The starting design is a nanobody of 125 residues, and the prediction finds no definite way for it to sit on its target, the S4 domain protein YaaA from Bacillota. Every structure and binding outcome here is computed, with no experimental measurement behind it.

Target sequence: MAKHEIKGTQAVLFTCFCGIIYLIGHRQERTLTMIKIDTEFITLGQLLKMTDWISSGGEAKLAVKELKITVNGEKEDRRGRKLYPGDQISIEDKRYTIER

Starting nanobody: QVQLQESGGGLVQAGGSLRLSCAASGRTDSIKVMGWFRQAPGKEREFVAAINWRRGRTKYVDSVKGRFTISRDNSKNTVYLEMNSLKPEDTAVYYCGARVLGFLVTADEDDYDYWGQGTQVTVSS

Predicted complex (target, then binder):
């Protein structure tokens, strides 16, 4: 499974530059990665492994406590949280969306 | 796709200090942990210290606690090892490593995906 990464952009720019716009004095690299799944859902622990935030499932329990994670804007620290198509996940300053 | 370059090694008398630097280039946005390892002649490479890139959490081998300090400057993609109260047994080639597959600090060299060429530290008595 390959990640499809889209760099974050200002809303006024839709170009094929992968969406990087430098604002004077406040530039942040914003990345939106689309995660395609073949199942009804994946767990947050599975997402962490797929995105290389952890190297094994054994790290997931500690990692969810140390990483800043939101699901649909709400703080999340459970590795078993189910993530469905359309869910939006933020891990640190990286953003992910689930799609089927 | 990550390149690491160490600097700051050299010859110093016991009790002295050195500051090592490791500058990262390439896909540095993928780096999650930076670490220092060392290898003395005829010995296996051993863990010295590591730091989590985003959170700053650190880990040290017991033999350097209180004497060595690892730090980072994310704006320069650089990690430092400040070595104080140096002893002859600290003599080694010091290697910088980067972990891109995993967020947690680790002393296991197999968890580090990219390595620098090393810098020699020699502590004379």
């Amino acid at each position: 499974m390959a990640k499809h990464e889209i760099k974050g952009t200002q809303a006024v720019l839709f170009t094929c530059f992968c969406g990087i716009i430098y604002l004077i004095g406040h530039r942040q690299e914003r990345t939106l990665t689309m995660i395609k799944i073949d199942t009804e859902f994946i767990t947050l622990g599975q997402l962490l492994k797929m995105t290389d935030w952890i190297s094994s499932g054994g790290e997931a329990k500690l990692a969810v406590k140390e990483l800043k994670i939101t699901v649909n804007g709400e703080k999340e620290d459970r590795r078993g949280r189910k993530l469905y198509p359309g869910d939006q996940i933020s891990i640190e300053d990286k953003r992910y969306t689930i799609e089927r | 796709q990550v390149q690491l370059q160490e600097s700051g090694g050299g010859l110093v008398q016991a009790g002295g200090s050195l500051r090592l630097s490791c500058a990262a280039s390439g896909r540095t946005d993928s780096i999650k942990v930076m670490g220092w390892f060392r290898q003395a002649p005829g010995k296996e490479r051993e863990f010295v210290a590591a730091i989590n890139w985003r959170r700053g959490r650190t880990k040290y081998v017991d033999s350097v606690k209180g004497r060595f300090t690892i730090s980072r400057d994310n704006s320069k993609n650089t990690v430092y090892l400040e070595m104080n109260s140096l002893k002859p047994e600290d003599t080694a080639v010091y290697y910088c490593g980067a972990r891109v597959l995993g967020f947690l600090v680790t002393a296991d060299e197999d968890d580090y995906d990219y390595w620098g060429q090393g810098t020699q530290v020699t502590v004379s008595s």

Residues are numbered sequentially along each chain, not by an antibody scheme. Each step mutates the working design, meaning the best nanobody so far, within its binding loops CDR1, CDR2 and CDR3.

Problem: What happens with leucine in place of Lys32 in CDR1 and lysine in place of Leu104 in CDR3?

Solution: Computed binding goes down, and the pair is dropped. A positive charge and a hydrophobic side chain trade loops, but neither design docks reliably enough for contacts to explain the loss.

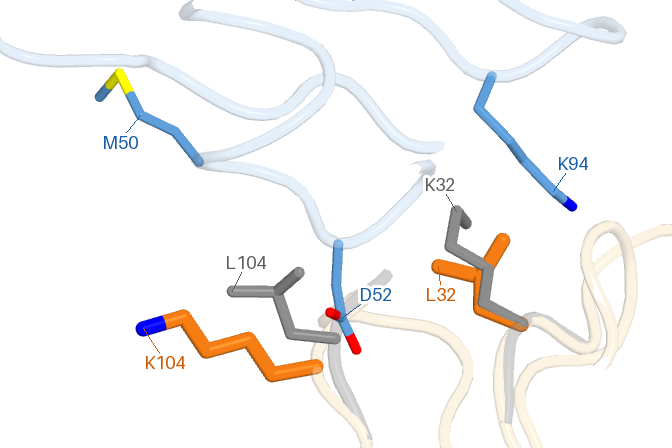
Leucine in place of Lys32 and lysine in place of Leu104, with the old binder overlaid on the new pose, old side chains gray, new ones orange, and target Met50, Asp52 and Lys94 blue. Throughout, dashed lines are the polar contacts of just the one model drawn; the discussion ignores those that don't recur across predictions.

Problem: How does histidine in place of Arg99, in CDR3, fare?

Solution: It is expected to hurt, so arginine stays. Histidine is shorter and mostly uncharged, though without a settled pose it is unclear which difference matters.

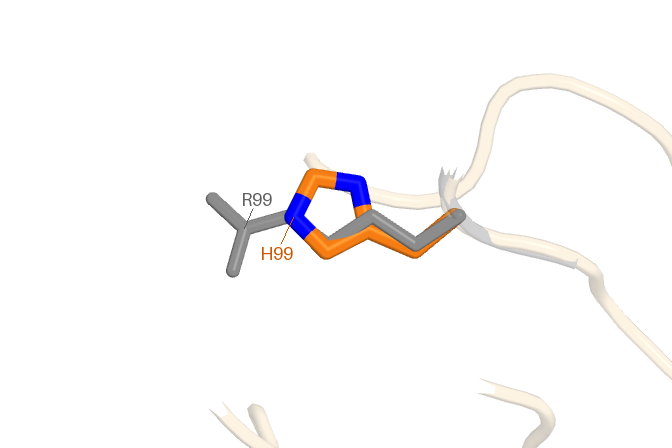
Histidine in place of Arg99, with the old binder overlaid on the new pose.

Problem: What about leucine in place of Arg57, in CDR2?

Solution: The variant comes out behind in the prediction and is set aside. A charged side chain becomes hydrophobic, and the nanobody's placement remains uncertain.

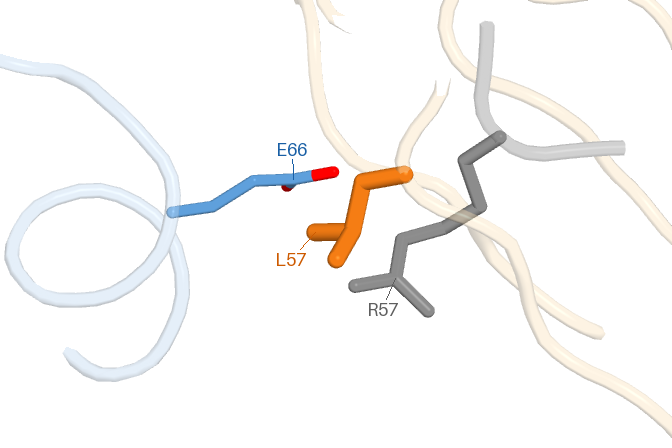
Leucine in place of Arg57, shown with target Glu66.

Problem: CDR3 takes glycine in place of Leu101 and alanine in place of Val105. What follows?

Solution: This is expected to be a weaker binder, and neither mutation is kept. Both remove hydrophobic surface, and glycine may loosen the loop, but there is no dependable pose against which to check either idea.

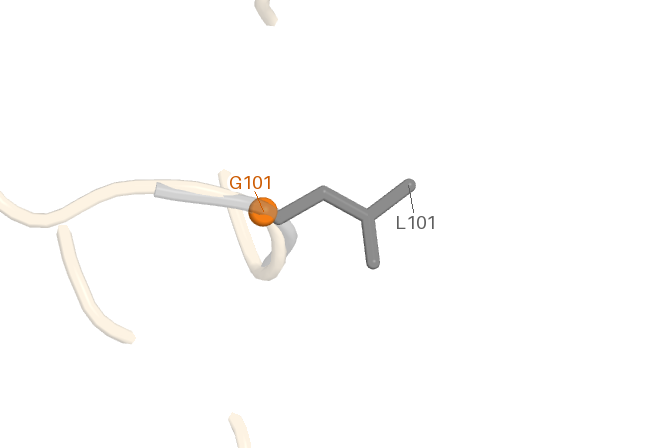
Glycine in place of Leu101, with the old binder superimposed on the new pose.

Problem: What does glutamine in place of Arg54 do in CDR2?

Solution: It is predicted to be harmful, so Arg54 remains. Glutamine can still form hydrogen bonds but has no charge, and the nanobody is left without a clear docking position.

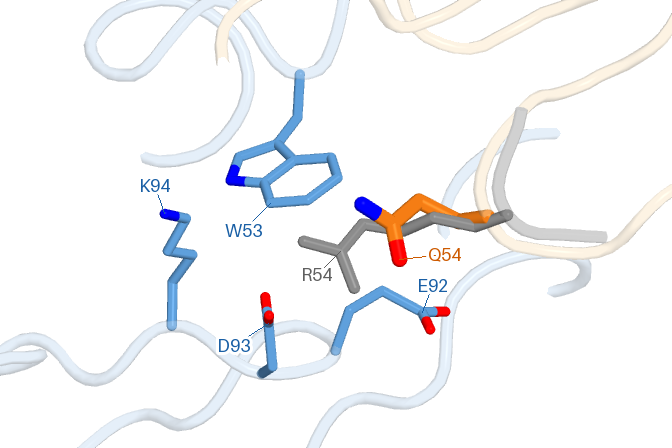
Glutamine in place of Arg54, with target Trp53, Glu92, Asp93 and Lys94.

Problem: Suppose CDR1 has glutamate in place of Asp29 and CDR3 has leucine in place of Phe103. Which way does the prediction move?

Solution: Computed binding falls, and both are discarded. One mutation lengthens an acidic side chain and the other removes an aromatic ring. Their effects cannot be separated, and no trustworthy contacts are available.

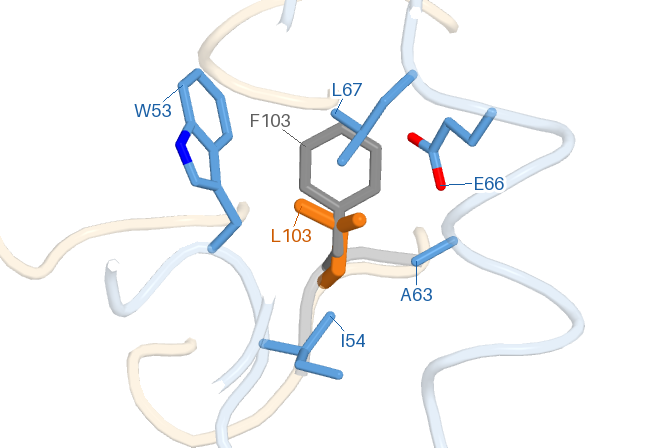
Overlay of leucine in place of Phe103, with target Trp53, Ile54, Ala63, Glu66 and Leu67.

Problem: What comes of asparagine in place of Arg55, in CDR2, together with methionine in place of Phe103?

Solution: The pair is expected to hurt and is not carried forward. A charge and a ring disappear together, and the unresolved pose leaves the cause open.

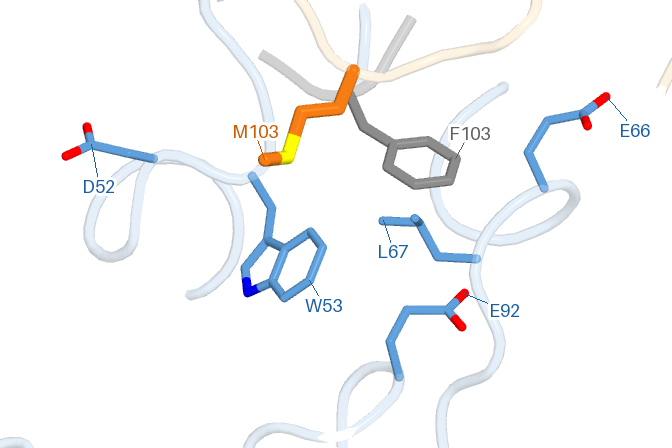
Methionine in place of Phe103, with target Asp52, Trp53, Glu66, Leu67 and Glu92.

Problem: How does the nanobody respond to glutamine in place of Arg57?

Solution: The mutation is predicted to be harmless but no real help, so the starting sequence remains the working design. Since leucine fares worse here, polarity may matter more than charge, a tentative reading while the pose is undefined.

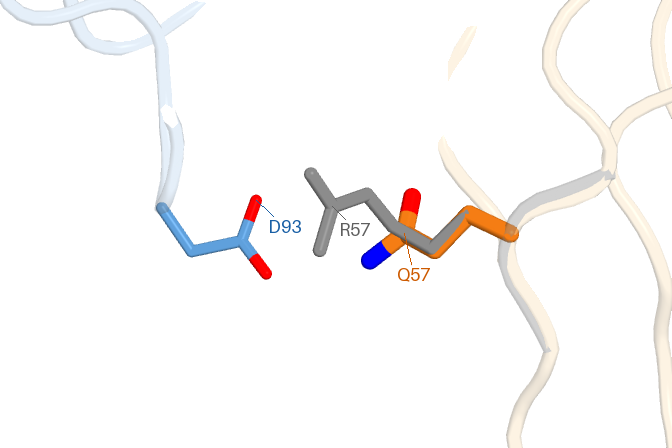
Overlay of glutamine in place of Arg57, with target Asp93.

Problem: What is the effect of tyrosine in place of Arg54?

Solution: Computed binding goes up sharply, and this becomes the working design. The nanobody now takes a defined pose, with Tyr54 lying against target Trp53 and Glu92 and hydrogen bonding to target Lys94. Tyrosine plausibly suits this patch because it offers a flat ring to the tryptophan and a hydroxyl to polar neighbours, a combination that arginine and glutamine lack.

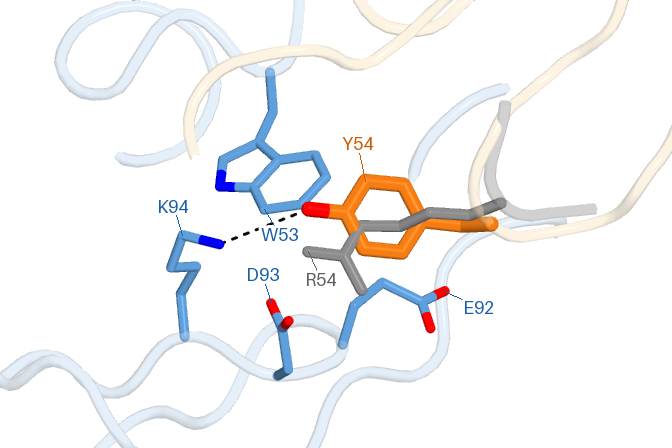
Tyrosine in place of Arg54, with target Trp53, Glu92, Asp93 and Lys94.

Problem: What happens with asparagine in place of Tyr54?

Solution: This is expected to be a much weaker binder, so tyrosine stays. The pose becomes uncertain again, and the contacts with target Trp53, Glu92 and Lys94 can no longer be assigned. A small amide apparently cannot supply the ring's surface or reach.

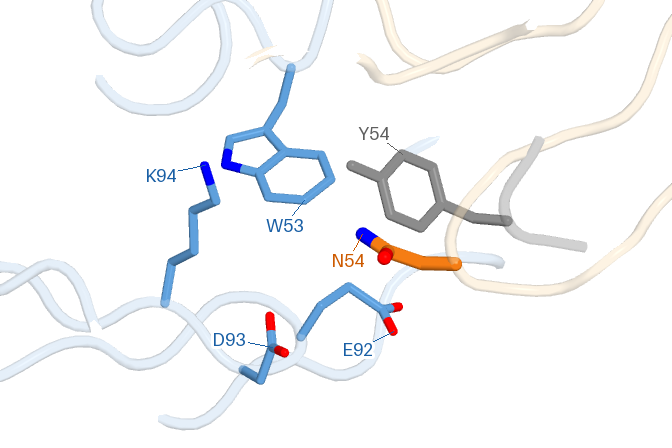
Asparagine in place of Tyr54, with target Trp53, Glu92, Asp93 and Lys94.

Problem: How do histidine in place of Arg57 and isoleucine in place of Leu101 fare together?

Solution: They come out ahead in the prediction, and both join the working design. Arg57 forms a salt bridge with target Glu66, whereas His57 only grazes it. Ile101 keeps leucine's contact with target Asp52 and adds one with target Ser55, perhaps because it branches closer to the backbone. That salt bridge seems dispensable, but neither mutation can be credited alone.

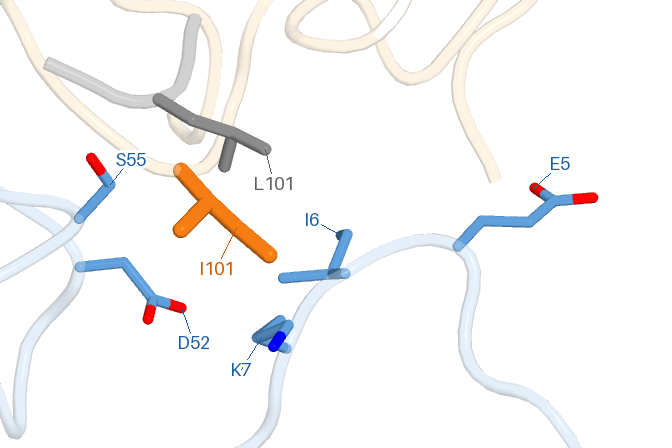
Isoleucine in place of Leu101, with target Glu5, Ile6, Lys7, Asp52 and Ser55.

Problem: CDR3 now takes tyrosine in place of Ile101 and glycine in place of Asp113. What is the result?

Solution: Computed binding drops, and the working design stands. Tyr101 still meets target Asp52 but loses Ser55, and the nanobody's Lys32 also parts from Asp52. The ring may be too bulky here. Position 113 has no lasting target contact in either form, although glycine there could alter the loop's shape.

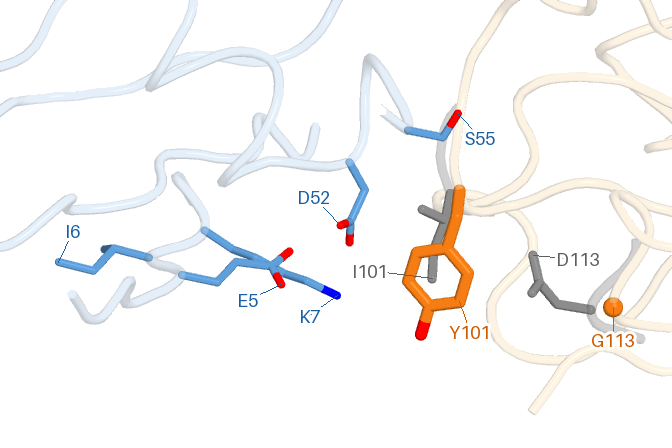
Tyrosine in place of Ile101 and glycine in place of Asp113, with target Ile6, Asp52 and Ser55.

Problem: What about histidine in place of Tyr54 along with glutamate in place of Leu104?

Solution: The variant comes out far behind in the prediction and is rejected. His54 still rests against target Trp53 and Glu92 but lacks the hydrogen bonds that Tyr54 now makes to target Asp93 and Lys94. Leu104 touches target Glu59 and Leu62; Glu104 keeps the Leu62 contact but brings its negative charge close to that of Glu59. The pose shifts, with the nanobody's Phe103 reaching target Leu62 and its Lys32 leaving target Asp52. Lost hydrogen bonds and charge repulsion may both contribute.

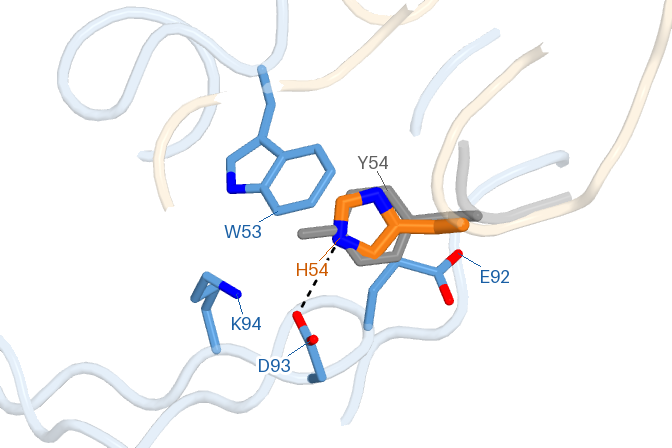
Histidine in place of Tyr54, with target Trp53, Glu92, Asp93 and Lys94.

Problem: What does aspartate in place of Phe103 do?

Solution: It is predicted to be very harmful, and phenylalanine is retained. Phe103 nestles among target Trp53, Ile54, Ala63, Glu66 and Leu67, and its backbone hydrogen bonds to that of Trp53. With aspartate, no reliable pose survives. A short, charged side chain probably cannot fill this largely hydrophobic pocket, and Glu66 may repel it.

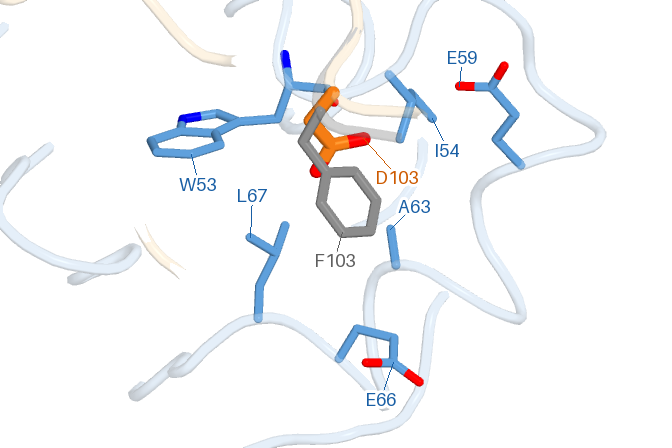
Aspartate in place of Phe103, laid onto the earlier pose with target Trp53, Ile54, Ala63, Glu66 and Leu67.

Problem: How does proline in place of Val100, in CDR3, turn out?

Solution: It is expected to hurt, so valine stays. Either residue only brushes target Asp52, but with proline the nanobody's Lys32 loses its contact with Asp52 and its Phe103 loses target Ile54. Proline restricts the backbone and may thereby displace the residues that do the binding.

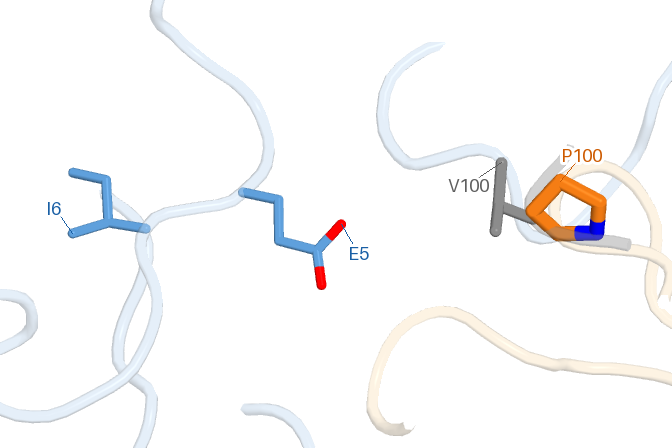
Proline in place of Val100, with target Glu5 and Ile6.

Problem: What follows from isoleucine in place of Arg55?

Solution: Computed binding is about unchanged, and the working design keeps arginine. Arg55 hydrogen bonds to the backbone of target Glu66 and forms a salt bridge with target Glu92. Ile55 instead leans against Glu66, while the nanobody's His57 gains a hydrogen bond to Glu66 and its Lys32 loses touch with target Asp52. The gains and losses may roughly cancel.

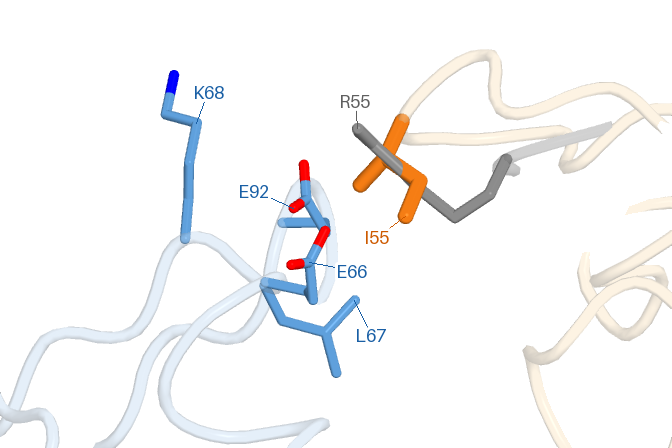
Isoleucine in place of Arg55, with target Glu66, Leu67, Lys68 and Glu92.

Problem: What is the effect of glycine in place of Leu104?

Solution: Computed binding falls steeply, so leucine is kept. Glycine gives up the contacts with target Glu59 and Leu62, although the nanobody's Phe103 picks up Leu62. Farther away, Arg55 loses its salt bridge to target Glu92 and Arg99 its hydrogen bond to target Ser55. Leucine thus appears both to cover the target's helix and to steady the wider interface.

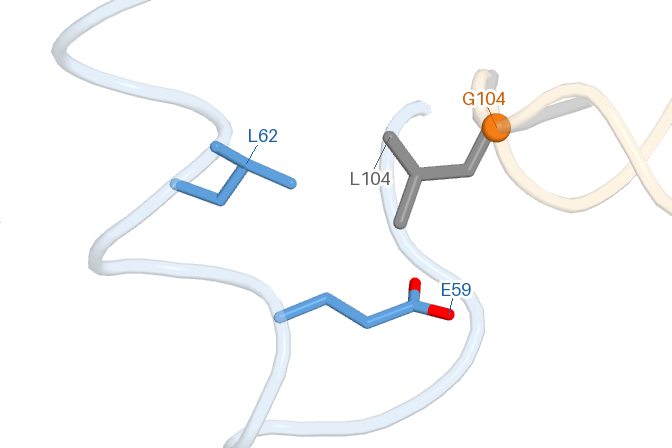
Glycine in place of Leu104, with target Glu59 and Leu62.

The best design overall has tyrosine in place of Arg54, histidine in place of Arg57 and isoleucine in place of Leu101. It is expected to be a much stronger binder than the start, though confidence in its modelled interface is moderate.

Final nanobody: QVQLQESGGGLVQAGGSLRLSCAASGRTDSIKVMGWFRQAPGKEREFVAAINWYRGHTKYVDSVKGRFTISRDNSKNTVYLEMNSLKPEDTAVYYCGARVIGFLVTADEDDYDYWGQGTQVTVSS

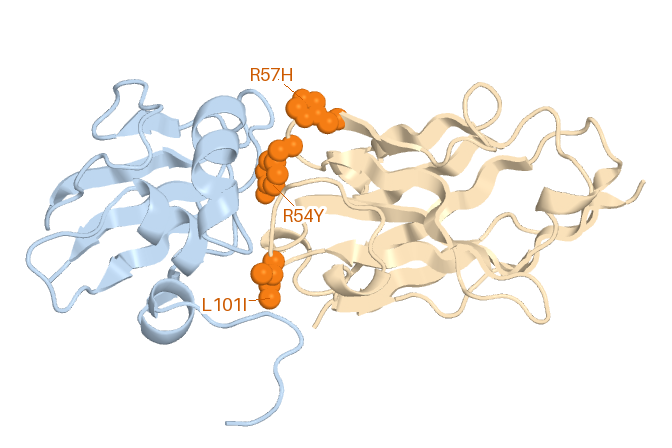
The whole final complex, with the target pale blue, the nanobody pale orange and the side chains that differ from the start as orange spheres.

Against this target, the predictions favor a binder with aromatic side chains around target Trp53. At binder position 54 they prefer tyrosine, which combines ring contact with hydrogen bonds to target Asp93 and Lys94. At 103 they favor phenylalanine in the mostly hydrophobic pocket, and at 104 a hydrophobic side chain such as leucine against target Glu59 and Leu62.

Around this core, the binder's Gly102 and Phe103 pair their backbones with target Asp52 and Trp53, its Lys32 lies against the same residues, its Arg99 hydrogen bonds to target Ser55, and its Asp29 backbone bonds to target Lys94. Isoleucine at 101 and histidine at 57 are favored as a pair, while position 55 accepts either arginine or isoleucine.

The predictions argue against amide side chains at 54, aspartate at 103, glycine at 104 and proline at 100. With less certainty, since the mutations come in pairs, they also discourage a negative charge at 104 and a bulky ring at 101. Overall, they seem to reward well-fitted aromatic and hydrophobic side chains more than salt bridges.